Target, a COX assembly mitochondrial protein from Exobasidiomycetes: MSSAYQSQSQSQSQYALSNRESDELNKKVKAEALVKCDAVVREFADCASGRTVSVAWACRDLHKQMQNCLRPHTGGEALERARMQYLAEKRAPR

Starting design, a 64-residue minibinder: SEERRKFYKLLRILRERDPDAADMAEAFLKRPGISPSVALKFLIASLLGGEEPDAEEIIREVLA

The predicted pose of the binder on its target:
């Protein structure tokens, strides 16, 4: 009774992502996060125009707002959702 | 471009200190509508936000 559920264990073992696939998903998740946070990304871009090192001080609040917007879209939960979606697509050949 | 060259010089430094932030900065550079100049400034802000004491000096040397 206690050890009959091998399909879950075997499925995860057989369909674990390669390092290459994990790297590609990480890049995709970050690119999508920038799309989702486009409004604050553009505000930062406008603030950064015409500045160099002073961008770290003058645009500090916008940089922080951008990081706060990006964090939920690039965190472990977002990456795990992307991983699950990728694996689901991979398992649906037809 | 000169901004793109400066970006990759600083990116190498950021990657050693915070690989996730470096990946984010690279995604920023590759986003349509973002110039290499803006991406460089995002990277600068990320380096200075890391509280590393030599970051300002390194940035000035690369930007020179």
């Amino acid at each position: 009774m206690s050890s009959a559920y091998q399909s879950q264990s075997q499925s995860q073992s057989q369909y674990a992502l390669s390092n290459r696939e994990s790297d590609e998903l990480n890049k995709k998740v970050k690119a999508e996060a920038l799309v989702k946070c486009d409004a604050v990304v553009r505000e930062f871009a406008d603030c950064a125009s015409g500045r160099t090192v002073s961008v770290a001080w003058a645009c500090r609040d916008l940089h922080k707002q951008m990081q706060n917007c990006l964090r939920p879209h690039t965190g472990g939960e977002a990456l795990e959702r992307a991983r699950m979606q990728y694996l689901a697509e991979k398992r649906a050949p037809r | 471009s000169e901004e793109r060259r400066k970006f990759y010089k600083l990116l190498r430094i950021l990657r050693e200190r915070d690989p996730d932030a470096a990946d984010m900065a690279e995604a920023f550079l590759k986003r349509p509508g973002i110039s290499p100049s803006v991406a460089l400034k995002f990277l600068i802000a990320s380096l200075l936000g890391g509280e590393e004491p030599d970051a300002e000096e390194i940035i000035r040397e690369v930007l020179a």

The site was almost entirely helical. Binder helix 2 lay against target N26 and K30 and reached a hydrophobic patch formed by target L34, V41, F44 and M66. The following loop met target D38, while helix 3 shared the patch and extended to target V55, A56 and H63. All structures and outcomes here were computed, and none was measured experimentally.

Each variant was built on the best design so far and compared with it. Swaps always refer to the binder, and were carried forward only where stated.

## Variant 1

D20E+I44L left predicted affinity about the same. Binder E20 kept the salt bridge to target K30, suggesting that either acid could reach the lysine. Binder L44, like the isoleucine before it, only grazed the target.

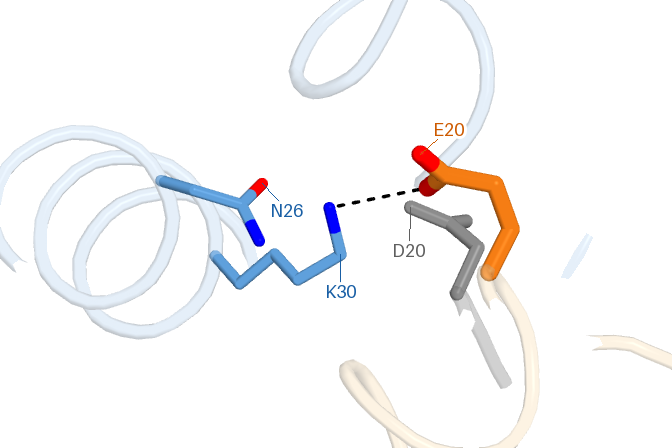
D20E beside target N26 and K30, with the old side chain gray, the new one orange and target residues blue. Only one of the repeated predictions is pictured each time, with dashes for its possible hydrogen bonds; the text goes by what most predictions agree on, which may be fewer bonds.

## Variant 2

F28M+R31Q+F42M decreased predicted affinity. Binder F28 had touched target L34, V41, F44 and M66, but methionine reached only F44. Binder M42 lost target H63, and Q31 lost target V35 and the salt bridge to D38. Flexible methionines probably covered the patch less well than rings, though the loop swap may have contributed.

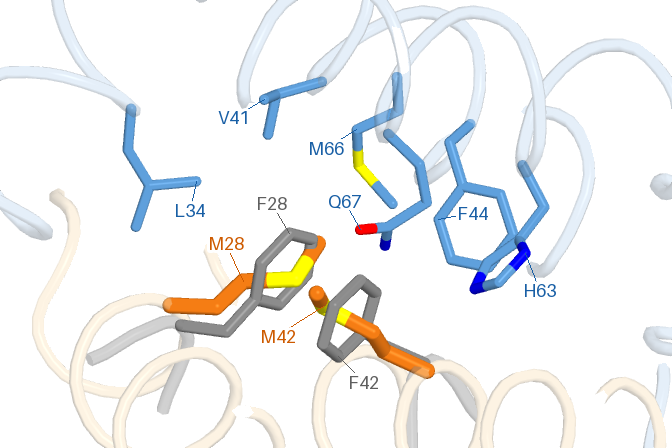
F28M and F42M with target L34, V41, F44, H63 and M66.

## Variant 3

With D23E+I34V, predicted affinity fell. Binder E23 gained a salt bridge to target K30, but gave up the hydrogen bond to target N26 and approached the target's own D23. Repulsion between the acids may have outweighed the new pairing. Binder V34 lost only a marginal contact.

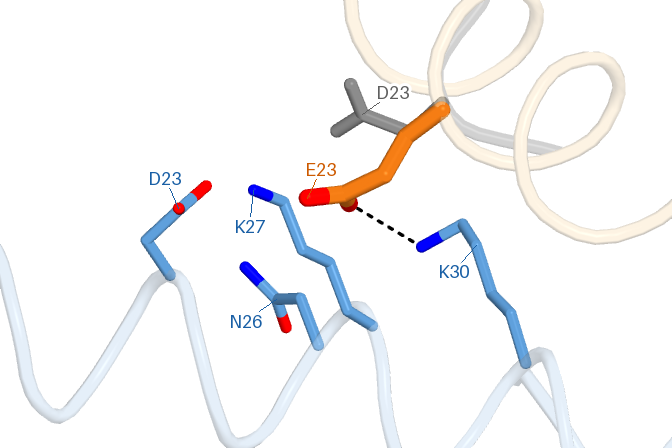
D23E among target D23, N26, K27 and K30.

## Variant 4

D23I+R31M made little difference to predicted affinity. Binder I23 rested against target N26, K27 and K30, while M31 lay on target L34 and V41 without the D38 salt bridge. New hydrogen bonds, from binder D20 to target N26 and from the binder P32 backbone to target R42, may have compensated.

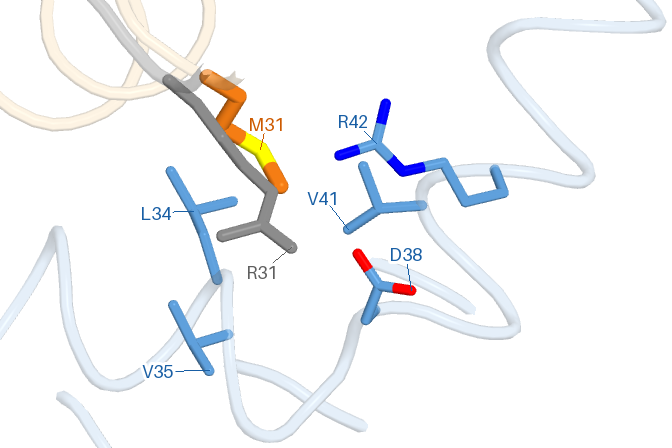
R31M near target L34, V35, D38, V41 and R42.

## Variant 5

D20I+I59R caused a large decrease in predicted affinity. Isoleucine could not pair with target K30 and found no stable contact. Binder R59, V62 and L63 all gained contact with target V53, so the missing salt bridge seems the likelier cause, although the swaps were not separated.

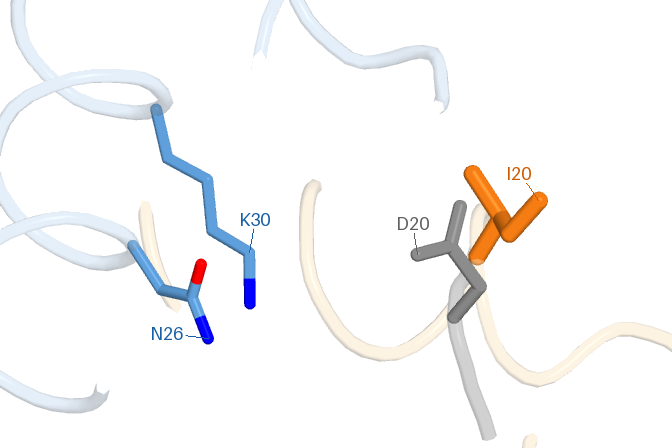
D20I beside target N26 and K30.

## Variant 6

Predicted affinity decreased with D20W+A27D+L63M. Binder W20 left target K30 to spread over Q67, L70, R71 and T74. Binder D27 took over the salt bridge, binder D23 lost its hydrogen bond to target N26, and M63 made no lasting contact. Extra surface and a relocated acid apparently did not replace the original polar arrangement.

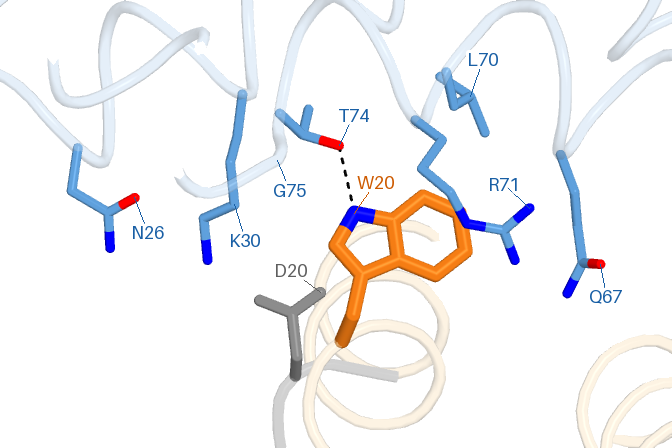
D20W with target K30, Q67, L70, R71 and T74.

## Variant 7

D23Q+A27Q increased predicted affinity, and both swaps were kept. Binder Q23 exchanged the hydrogen bond to target N26 for bonds to target D23 and K30. A neutral amide can donate to an acid and accept from a lysine, which plausibly suited this mixed-charge spot. Binder Q27 reached target K27 as well as K30, and the binder P32 backbone bonded to target R42, so neither swap can take sole credit.

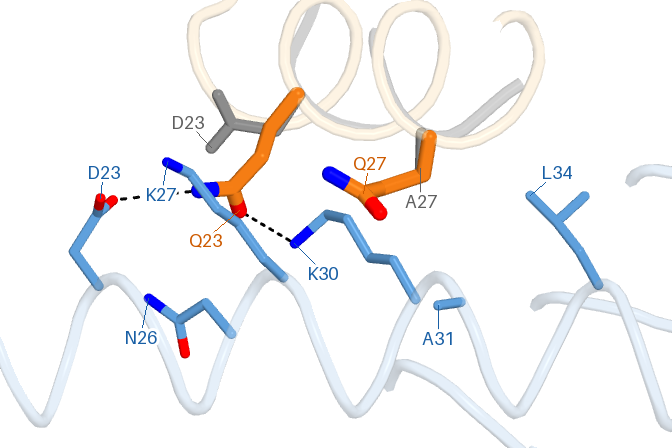
D23Q and A27Q facing target D23, N26, K27 and K30.

## Variant 8

D20T+V38I+F42V sharply lowered predicted affinity. Binder T20 lacked the salt bridge to target K30, the small V42 no longer reached target M66, and binder F28 lost target F44. Binder I38 added target A48, apparently too little to offset losses in both the polar and hydrophobic regions.

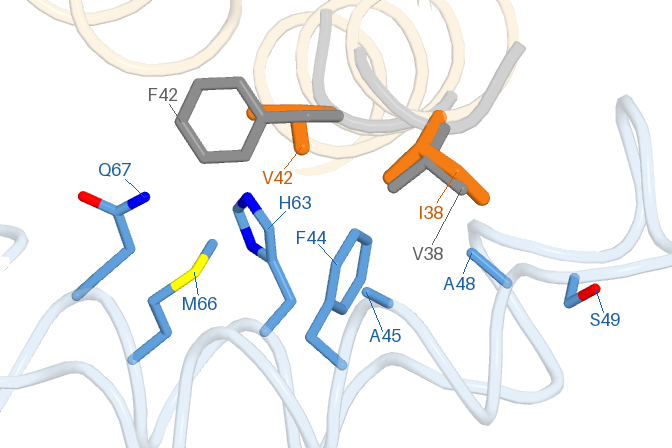
V38I and F42V with target F44, A45, A48 and M66.

## Variant 9

F28V+R31V+L48E+L63K also produced a large drop in predicted affinity. Binder V28 touched only target M66, leaving L34, V41 and F44, and binder V31 could not pair with target D38. Binder E48 still met target A56, and position 63 had been peripheral. The shortened side chains at 28 and 31 are therefore the likeliest explanation.

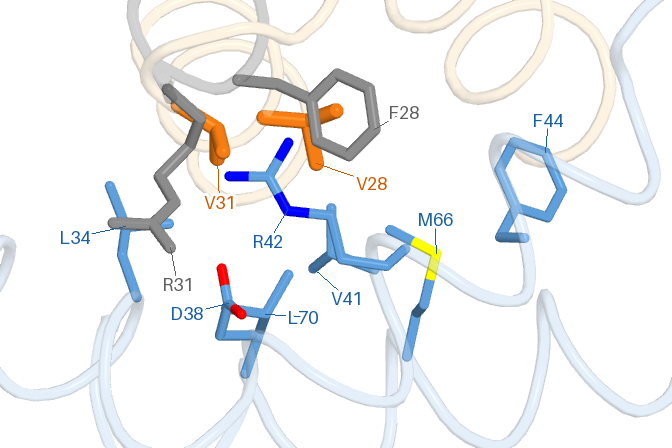
F28V and R31V with target L34, D38, V41, F44 and M66.

## Variant 10

After Q27E+R31T+G33Q+L63F, predicted affinity fell steeply. Binder T31 lost the target D38 salt bridge and only brushed L34. The loop's backbone bond to target R42 disappeared, and binder F28 and F42 both came off target F44. Binder E27 kept its neighbours and F63 gained target T52. Altering the loop, including its flexible glycine, may have disturbed the central packing.

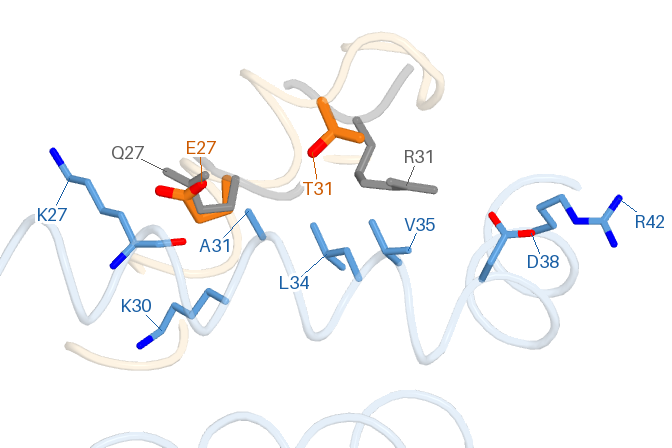
Q27E and R31T with target K27, K30, L34 and D38.

## Variant 11

I34V+A45L+S46E left predicted affinity essentially unchanged. Binder L45 added target F44, V55 and A56 to alanine's H63 contact, and binder E46 hydrogen-bonded to target H63 and Q67. The loop lost its backbone bond to target R42, which may have cancelled these gains.

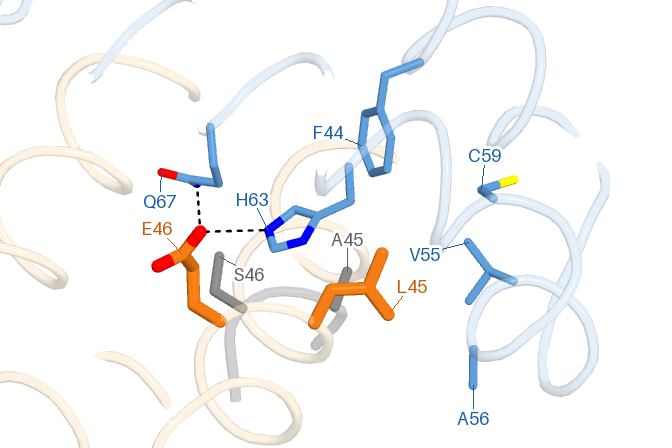
A45L and S46E with target F44, V55, A56, H63 and Q67.

## Variant 12

Predicted affinity held steady with Q23D+F28L+S46N. Binder D23 returned to bonding with target N26, while L28 kept target L34 and traded V41 and F44 for M66. Binder N46 bonded to target H63 and Q67. Either this balanced losses elsewhere, or the other swaps cost little.

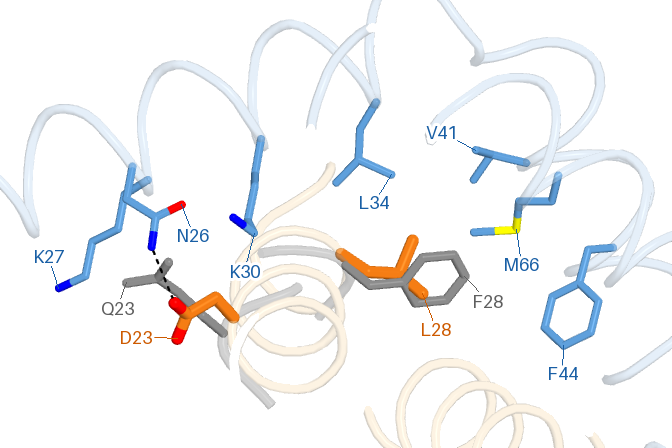
Q23D and F28L with target N26, K30, L34, F44 and M66.

## Variant 13

K41G+L48M+G49A raised predicted affinity, giving a new best design so far. Binder K41 had lain along target A48, R51 and V55 and hydrogen-bonded to the target backbone, and glycine gave up nearly all of this. Binder M48 reached beyond target A56 to W57, while A49 skimmed target H63. Methionine packs well against aromatic rings, alanine favors a helix, and removing lysine may have eased the fit, but their contributions were not isolated.

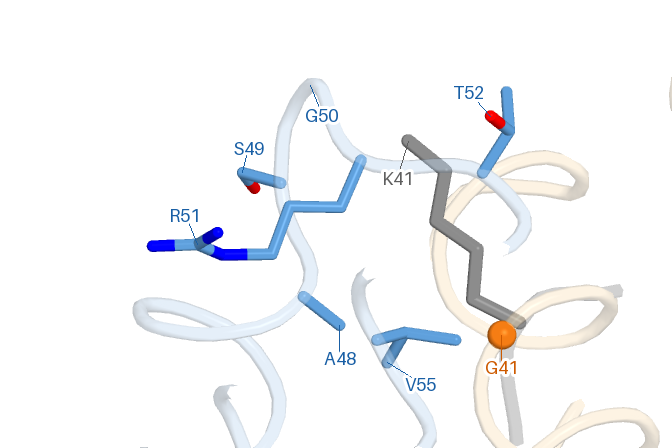
K41G beside target A48, R51 and V55.

## Variant 14

I34Y+V38Y+A45S brought no clear change in predicted affinity. Binder Y34 and Y38 hydrogen-bonded to target D38 and D46, respectively, and S45 to target H63. Meanwhile binder F28 lost target F44 and M66, and F42 lost target H63. Gains at the rim may have come at the centre's expense.

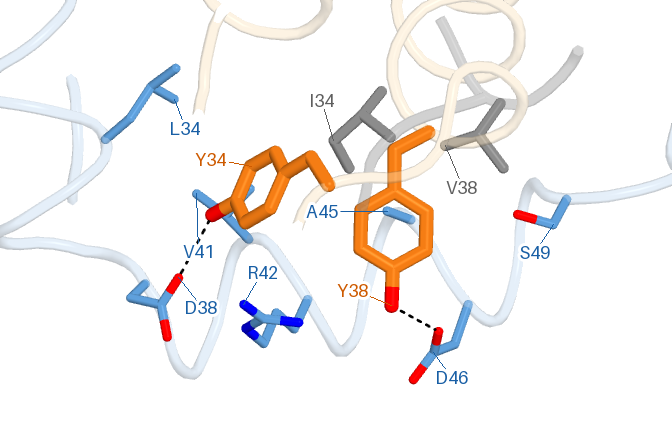
I34Y and V38Y with target D38, V41, R42, A45 and D46.

## Variant 15

With Q23D+P36A+F42Y+S46T, predicted affinity stayed level. Binder Y42 preserved the ring's contacts with target F44, H63 and M66 and added a hydrogen bond to Q67, suggesting room for a hydroxyl. Binder T46 kept serine's bond to target H63, binder D23 again bonded to target N26, and position 36 remained off the interface.

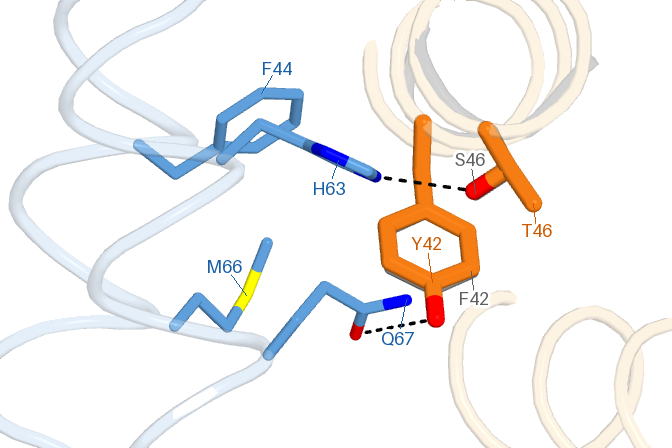
F42Y and S46T with target F44, H63, M66 and Q67.

## Variant 16

Q23D+F28Y+G41K lowered predicted affinity. Binder Y28 bonded to the backbone of target V41 but lost F44 and M66, while K41 recovered most of its earlier contacts. Q23D had twice appeared in neutral variants, so suspicion falls more on the hydroxyl in a hydrophobic patch, the restored lysine, or both.

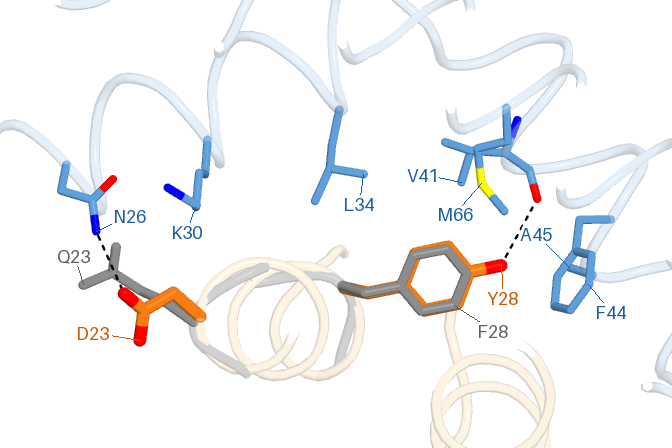
F28Y and Q23D with target N26, K30, V41, F44 and M66.

## Variant 17

Q27E+L43V+A45S+I58V increased predicted affinity, and all four swaps were carried forward. Binder E27 kept target K27, a complementary charge, but lost K30. Binder S45 retained alanine's neighbours, and V43 and V58 made no stable target contact. Binder R60 and L63 settled onto target V53, with L63 also on T52, while the phenylalanines lost some packing. Helix 4 may have shifted favorably, but the swapped residues' own contacts do not explain the gain.

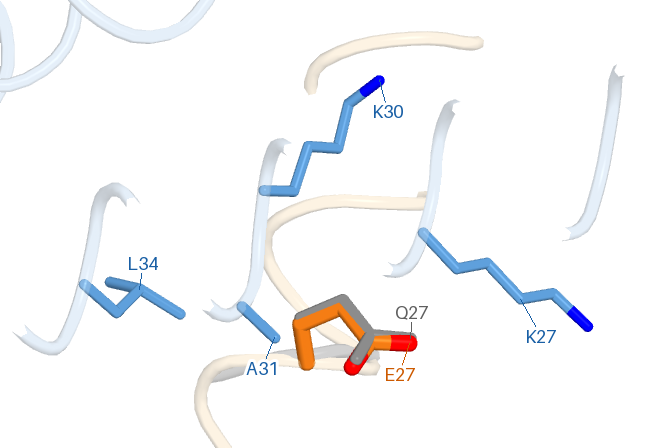
Q27E near target K27, K30, A31 and L34.

## Variant 18

M24Y+E27M+R31F decreased predicted affinity. Binder Y24 added a hydrogen bond to target T74, M27 added target A31, and F31 spread onto target V41 and R42 but lost the D38 salt bridge. Since variant 4 tolerated losing that bridge, it is an incomplete explanation, and the bulkier side chains may have fitted less well.

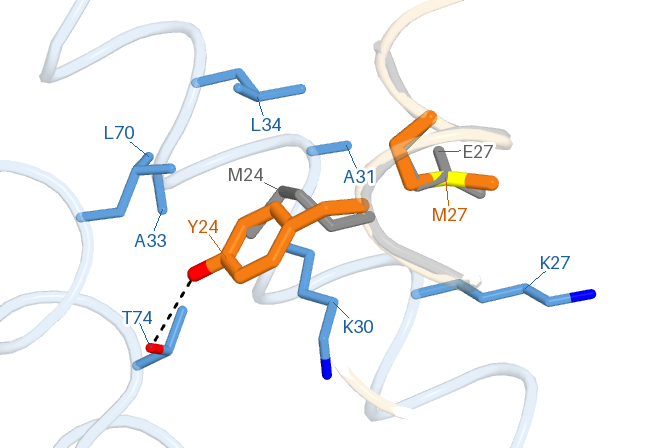
M24Y and E27M with target K27, K30, A31, L34, L70 and T74.

## The best design and what the predictions favor

The best design overall was variant 17: SEERRKFYKLLRILRERDPDAAQMAEEFLKRPGISPSVALGFVISSLMAGEEPDAEEVIREVLA

It carried D23Q+A27E+K41G+L43V+A45S+L48M+G49A+I58V relative to the start. Its predicted affinity was far higher, and its interface was modelled with confidence.

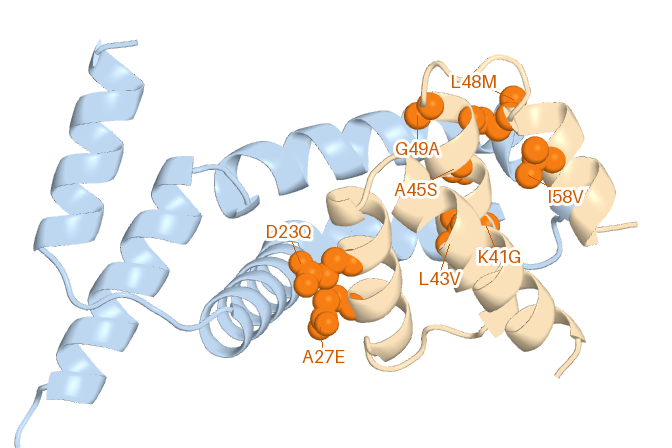
The final complex, with the target pale blue, the binder pale orange and side chains that differ from the start as orange spheres.

Because swaps came in groups, preferences at single positions are inferences. The predictions favor large hydrophobic side chains at binder 28 and 42, covering target L34, V41, F44 and M66, with binder M24 alongside. Phenylalanine served at both, though leucine at 28 and tyrosine at 42 were tolerated.

Around this centre, they favor an acid at binder 20 for target K30, glutamine or aspartate at 23, and glutamine or glutamate at 27 beside target K27. Binder 31 suited a long, flexible side chain, either arginine pairing with target D38 or methionine. Along helix 3, the favored combination was glycine at 41, a hydrogen-bonding residue at 46 for target H63, and methionine at 48 against target W57.

The predictions argue against removing the acid at binder 20, putting glutamate at 23 near target D23, or shrinking 28, 31 or 42 to short branched residues. They also give little reason to add bulk at the rim if it loosens the packing on the central hydrophobic patch.